# Side-chain replacements in a minibinder against a nitroreductase

The target was a nitroreductase from Nitrososphaerota.

Target sequence: MQPGAFRAILVTKGRKTGKEHAVWLRAVSYDNMVYFSRRNEHSDWLKNALVNHTVRVEWDNRSHSGVASLVTDRVLAQKISELKYPGEERAQEVRIVLQIRLDDMNNG

Starting binder sequence: NSSPEESAYAEELEDLSEELSSRFEDDPEIQAAFEAFLRYLARYPNVSIRVIVRLMRKIREEARNGSSSTKDIVAVIEEMKEEVDEISRELAAQ

The predicted pose of the binder on its target:
Amino acid sequence: MQPGAFRAILVTKGRKTGKEHAVWLRAVSYDNMVYFSRRNEHSDWLKNALVNHTVRVEWDNRSHSGVASLVTDRVLAQKISELKYPGEERAQEVRIVLQIRLDDMNNG
Amino acid sequence: NSSPEESAYAEELEDLSEELSSRFEDDPEIQAAFEAFLRYLARYPNVSIRVIVRLMRKIREEARNGSSSTKDIVAVIEEMKEEVDEISRELAAQ
Repeated sequence: MQPGAFRAILVTKGRKTGKEHAVWLRAVSYDNMVYFSRRNEHSDWLKNALVNHTVRVEWDNRSHSGVASLVTDRVLAQKISELKYPGEERAQEVRIVLQIRLDDMNNG
Repeated sequence: NSSPEESAYAEELEDLSEELSSRFEDDPEIQAAFEAFLRYLARYPNVSIRVIVRLMRKIREEARNGSSSTKDIVAVIEEMKEEVDEISRELAAQ
């Protein structure tokens, strides 16, 4: 998978309802992982994924199951911003970053 | 690389999608229609982000209308899907 930003649907389970919810987000592919980011912790998809780590990511009419975890490495988090916002001031931000380890890509 | 304009639309699209997903989570009929629309949009990578944001704004406008029923909101989502079809056909004919 080429490094860089792409549009994807993130499917998480509602932390209160248990129902699946789909959100269209700008994803980043890097080092065979998929990443989503935001500046703060208010987004429901982030909260959902941190409670129920089993997620799906959909792009190119394909669905991929994966396991979500929080990125704690500030260098990696900033690298994801560089890939999401190339050439922008936001590229320098260390955001809250969710890493998705896709079952199909990392079972190799 | 995205232009600054495209990057701003990409940020707005994330915000719109988050708002609408949250609004629709308690209405299964709307939720199903909206999620189908998102998946439909994903099939057409040649439709510009500006167009997609415009369509999402129209869905939000209807969703925020206190007089709108479930049927009204689903109808707007279906109208936006038809508009994607038309735009996609126009792009393919170029």

Nothing was measured at the bench: all structures and effects on binding were computed.

## 1. E11→M

The binder was changed by E11→M in helix 1, and predicted binding weakened. The glutamate had formed salt bridges with target R90 and R95 and a hydrogen bond with Y85. Methionine lay against Y85 and R90 without those bonds, suggesting that nonpolar contact was a poor substitute in this basic patch.

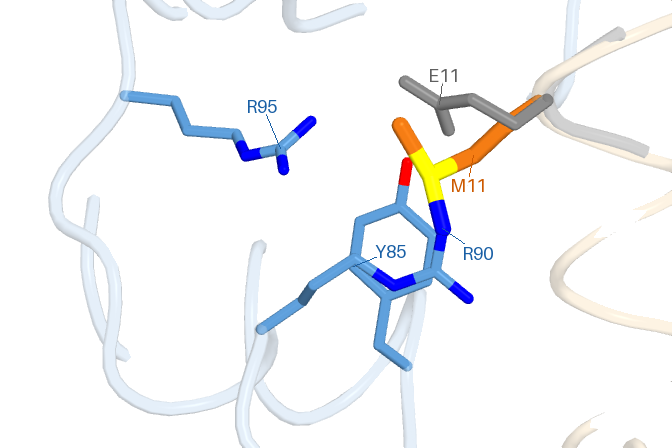
E11→M, with the old side chain in gray, the new one in orange, and target Y85, R90 and R95 in blue. Dashes in these pictures mark polar contacts in a single prediction; only those that persist from model to model count as bonds in the text.

## 2. E35→R

With E35→R in helix 2, the modelled association seemed to deteriorate. Glutamate had hydrogen-bonded to the backbone of target A22. Arginine lost that bond, reached target V11 and formed salt bridges with E20 and E58, but sat near positively charged R56. That repulsion, or contacts lost elsewhere with target D44 and W45, may have outweighed the new pairings.

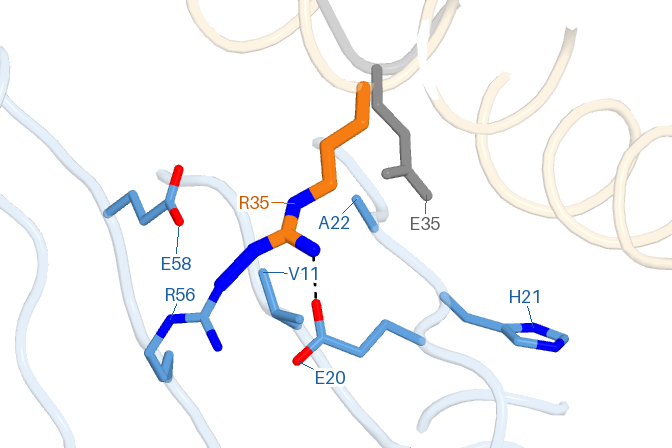
E35→R with target V11, E20, A22, R56 and E58.

## 3. S17→G

Incorporating S17→G in helix 1 was predicted to reduce affinity. Serine had rested against target W24 and hydrogen-bonded to its backbone, whereas glycine only grazed target V23. Losing the hydroxyl probably mattered, and glycine also tends to loosen helices. New contacts elsewhere did not compensate.

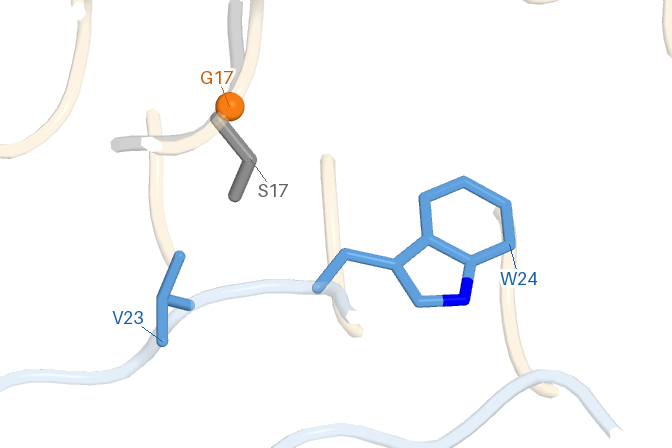
S17→G beside target V23 and W24.

## 4. I49→R

The next replacement was I49→R in helix 3: predicted binding worsened greatly. Isoleucine had only brushed target R7, and the variant could not be placed reliably on the target. Repulsion between the arginines was a possible cause, but there were no dependable contacts to confirm it.

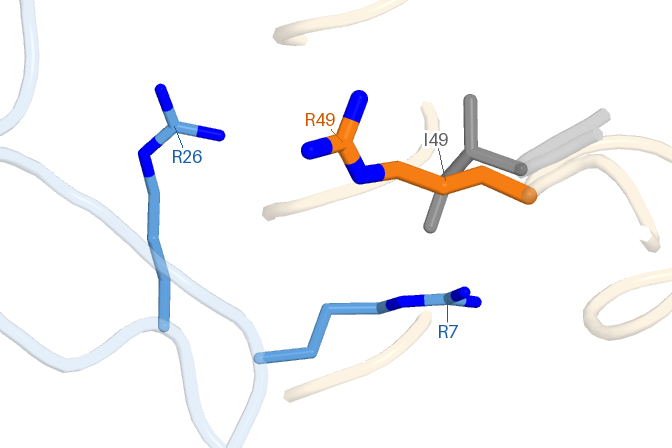
I49→R with target R7 and R26.

## 5. S17→T

Carrying S17→T in helix 1, the modelled complex appeared far less stable than that of the best design so far. Threonine kept the hydrogen bond to the backbone of target W24 but lost serine's close fit against that residue. Its extra methyl group may have been hard to accommodate, so a hydroxyl alone seemed insufficient.

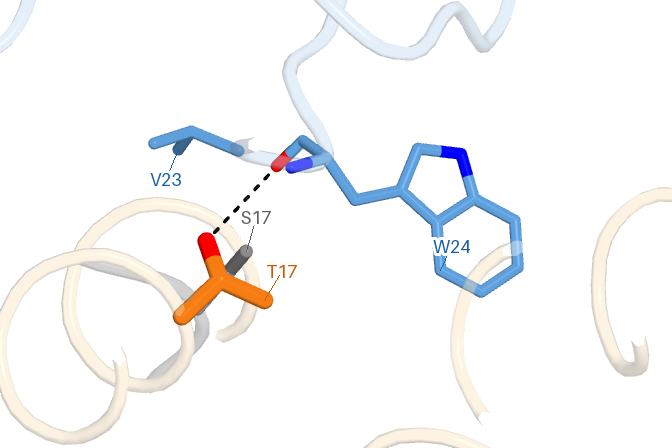
S17→T beside target V23 and W24.

## 6. E11→Q

The binder was changed by E11→Q in helix 1, and a large impairment of computed binding followed. Glutamine hydrogen-bonded to target Y85 and R90, but the salt bridges to R90 and R95 were gone. Because glutamine is neutral and nearly the same shape as glutamate, this comparison pointed to the negative charge as the important feature.

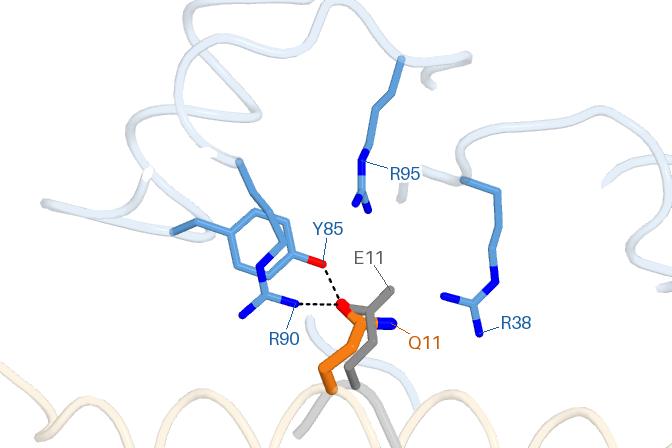
E11→Q with target R38, Y85, R90 and R95.

## 7. S17→E

With S17→E in helix 1, the predicted association deteriorated sharply. Serine had fitted against target W24 and bonded to its backbone, but no trustworthy binding arrangement emerged with glutamate. A longer, charged side chain plausibly had no room so near the target's main chain.

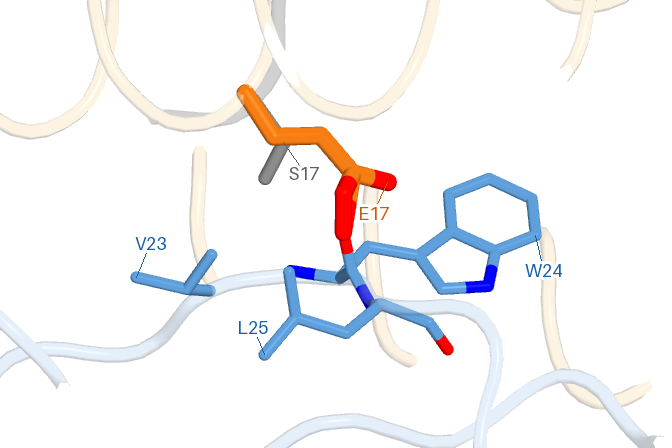
S17→E with target V23, W24 and L25.

## 8. L41→A

Incorporating L41→A in helix 2 lowered the expected affinity. Alanine still touched target W24, as leucine had, and binder A42 joined it there. However, binder E11 lost its hydrogen bond to target Y85, and binder E18 its contact with target W45. The smaller side chain may have shifted how the binder sat.

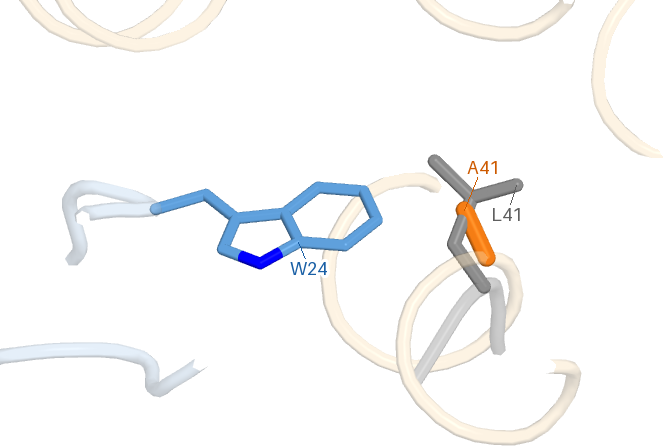
L41→A beside target W24.

## 9. E35→L

The next replacement was E35→L in helix 2: predicted binding improved. Leucine gave up glutamate's hydrogen bond to the backbone of target A22 and made only light contact with target I9 and A22. A nonpolar side chain may have suited these neighbours by avoiding the cost of partly burying a charge. Elsewhere, binder S2 gained a hydrogen bond to target E88, and binder S7 met target Y85. This variant replaced the starting binder as the best design so far.

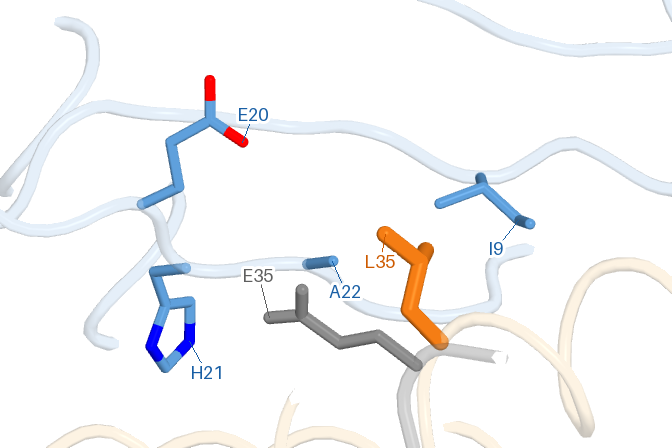
E35→L with target I9, E20, H21 and A22.

## 10. E11→Y

Carrying E11→Y in helix 1, the computed complex appeared much less stable than that of the best design so far. In that design, glutamate paired with target R39, R90 and R95 and hydrogen-bonded to Y85. Tyrosine merely leaned on R90, so an aromatic ring apparently could not stand in for the charged network.

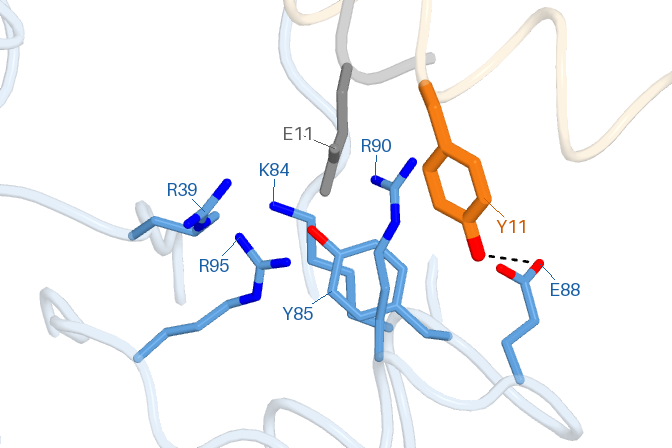
E11→Y with target R39, Y85, R90 and R95.

## 11. E18→V

The binder was changed by E18→V in helix 1, and modelled binding suffered. Glutamate had hydrogen-bonded to target S43 and the backbone of D44, despite the latter's like charge. Valine only skimmed target V23, L25, S43 and W45. The polar bonds were probably worth more than relief from the repulsion.

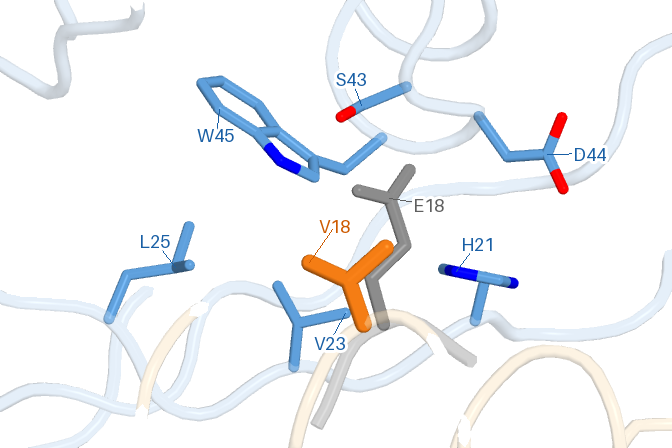
E18→V with target V23, L25, S43, D44 and W45.

## 12. S7→K

With S7→K in helix 1, the predicted association seemed to weaken. Serine had touched target Y85 and hydrogen-bonded to E88. Lysine lay along target E88 and R90 and formed a salt bridge with E88, while binder S2 lost its bond to that residue. The longer side chain may have disturbed more than its charge repaid.

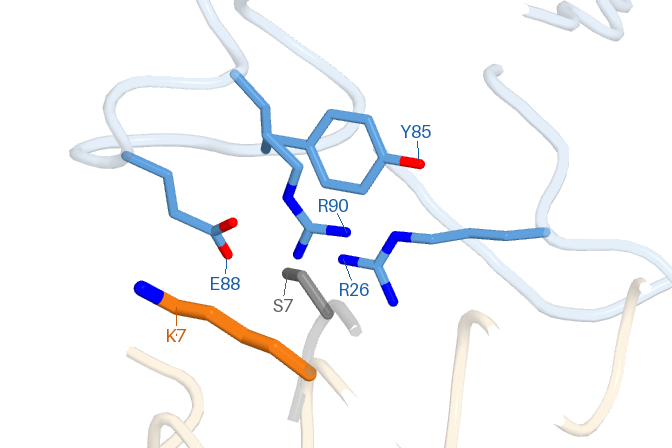
S7→K with target Y85, E88 and R90.

## 13. S2→Q

Incorporating S2→Q in the binder's N-terminal loop was predicted to reduce affinity. The side chain's hydrogen bond moved from target E88 to R26. Binder S7 also gained a bond to target R90 and lost contact with target Y85. These exchanges did not clearly explain the decline.

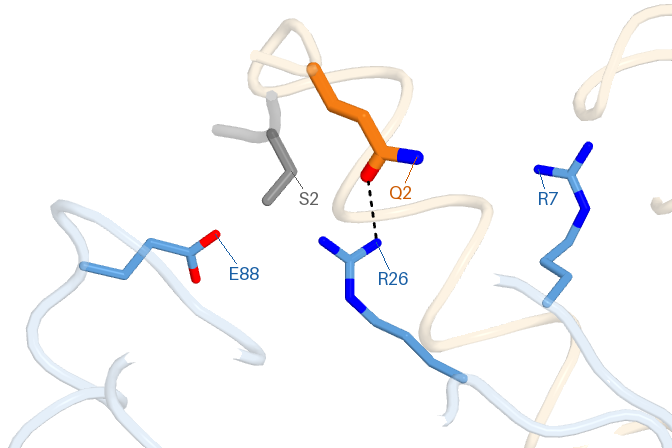
S2→Q with target R7, R26 and E88.

## 14. E11→N

The next replacement was E11→N in helix 1: computed binding became far worse. Glutamate's salt bridges and hydrogen bond gave way to glancing contacts with target R26, Y85 and R90. Binder E14 also lost its bond to the backbone of target R26. Asparagine seemed to lack both the charge and the reach for this site.

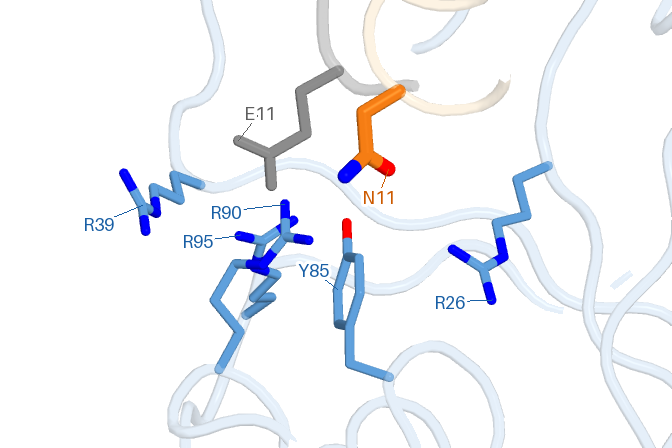
E11→N with target R26, R39, Y85, R90 and R95.

## 15. P4→A

Carrying P4→A near the start of helix 1, the modelled complex appeared more stable than that of the best design so far. Proline had scarcely reached target E88 and R90, and alanine made no lasting contact, so the effect was probably indirect. The helix may have settled differently: binder E6 gained a salt bridge with target R7, and binder A10 met target R26, although some other contacts disappeared. The replacement was kept alongside E35→L.

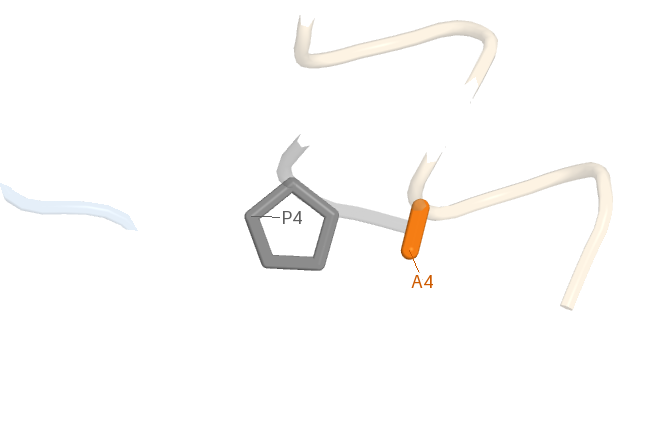
P4→A, with the old binder laid onto the new pose and no target residue close enough to draw.

## 16. A10→V

The binder was changed by A10→V in helix 1, and predicted binding was enhanced. Alanine had touched target R26, whereas valine reached both R26 and Y85, probably filling space between them. Among nearby changes, binder E6 switched its salt bridge from target R7 to R26, and binder S7 settled against target Y85 and R90. V10 was carried forward.

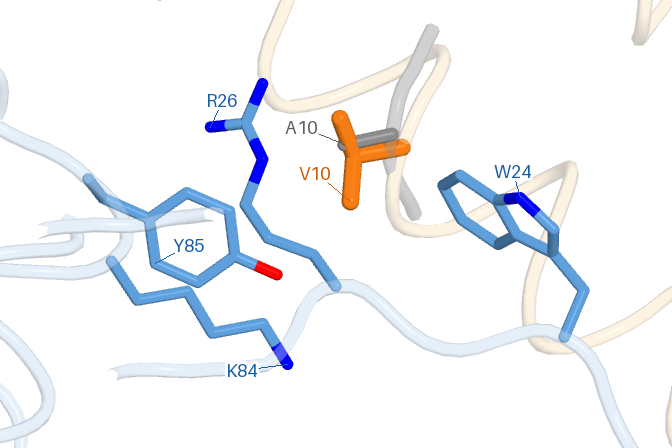
A10→V with target W24, R26, K84 and Y85.

## 17. S3→A

With S3→A in helix 1, the computed association seemed to hold about level. Serine had rested against target E88, while alanine hardly reached it, suggesting that this contact contributed little. The best design so far kept S3.

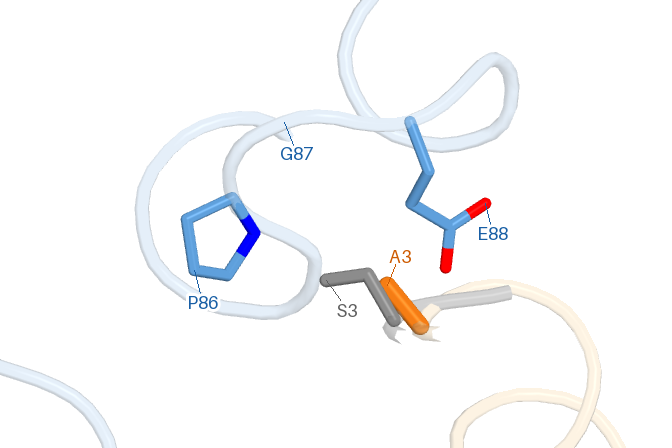
S3→A with target P86, G87 and E88.

## 18. L38→W

Incorporating L38→W in helix 2 boosted the predicted affinity. Leucine had contacted target I9 and A22, while tryptophan spanned I9 and W24. Its broad ring probably covered this nonpolar surface more fully. Helix 1 adjusted too: binder V10 reached target W24, and binder E11 traded salt bridges with target R39 and R90 for pairing with R38. The replacement was kept.

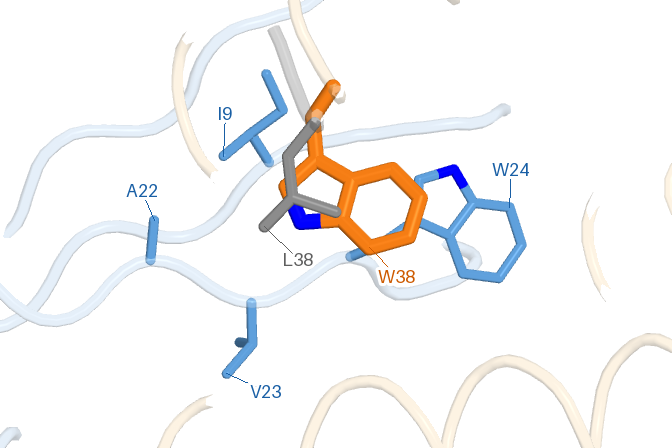
L38→W with target I9, A22, V23 and W24.

## 19. V51→I

The next replacement was V51→I in helix 3: predicted binding stayed about the same. Neither side chain made persistent contact with the target, consistent with a conservative change outside the interface. V51 was retained.

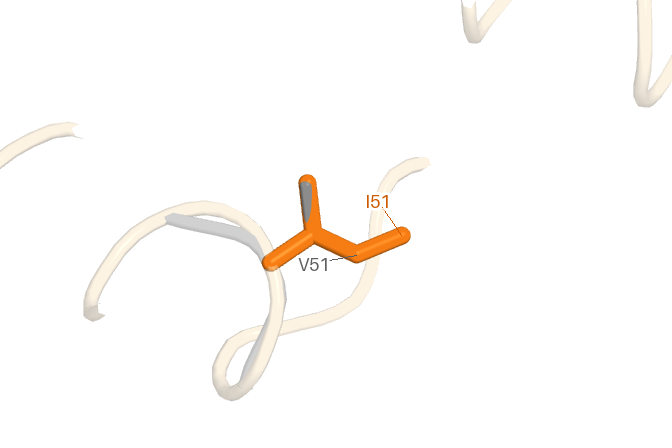
V51→I, with no target residue near enough to draw.

## The resulting design

The best design overall came from variant 18 and combined P4→A, A10→V, E35→L and L38→W. It was predicted to bind far better than the starting binder, with a confidently modelled interface.

Final binder sequence: NSSAEESAYVEELEDLSEELSSRFEDDPEIQAAFLAFWRYLARYPNVSIRVIVRLMRKIREEARNGSSSTKDIVAVIEEMKEEVDEISRELAAQ

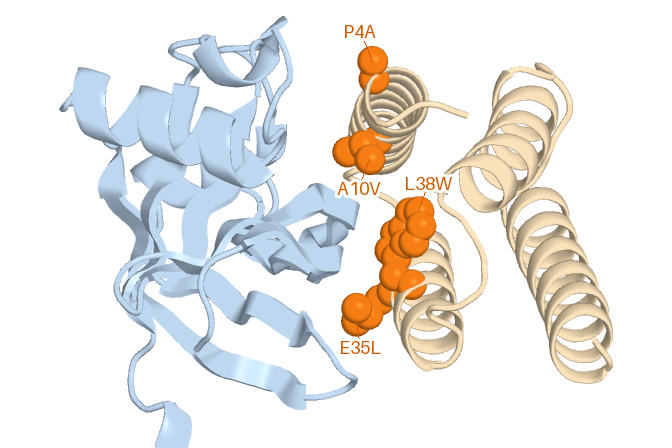
The whole final complex, with the target in pale blue, the binder in pale orange and the side chains that differ from the start as orange spheres.

## What this target wants from a binder

The predictions favored an acidic helix 1 facing the target's basic residues. In the final model, binder E11 paired with target R38 and R95 and hydrogen-bonded to Y85, and every replacement tried there fared worse. Binder E6, E14 and D15 added salt bridges, though these positions were never varied. Binder E18, bonding to target S43 and W45, was preferred to valine.

Small polar side chains were favored at binder positions 7 and 17. S17, bonded to the backbone of target W24, outperformed glycine, threonine and glutamate, while S7 outperformed lysine beside target E88.

The models also favored nonpolar coverage around target W24: binder V10 against target W24, R26 and Y85, binder L35 against target I9 and A22, and binder W38 against target I9 and W24. Binder L41 and I49 were worth preserving, and alanine was preferred to proline at position 4, probably for indirect reasons.

The predictions argued against neutralizing binder position 11, resizing position 17, trimming position 41 to alanine or putting glutamine at position 2. They also disfavored the positive side chains tried at positions 7, 35 and 49, even where a new salt bridge formed.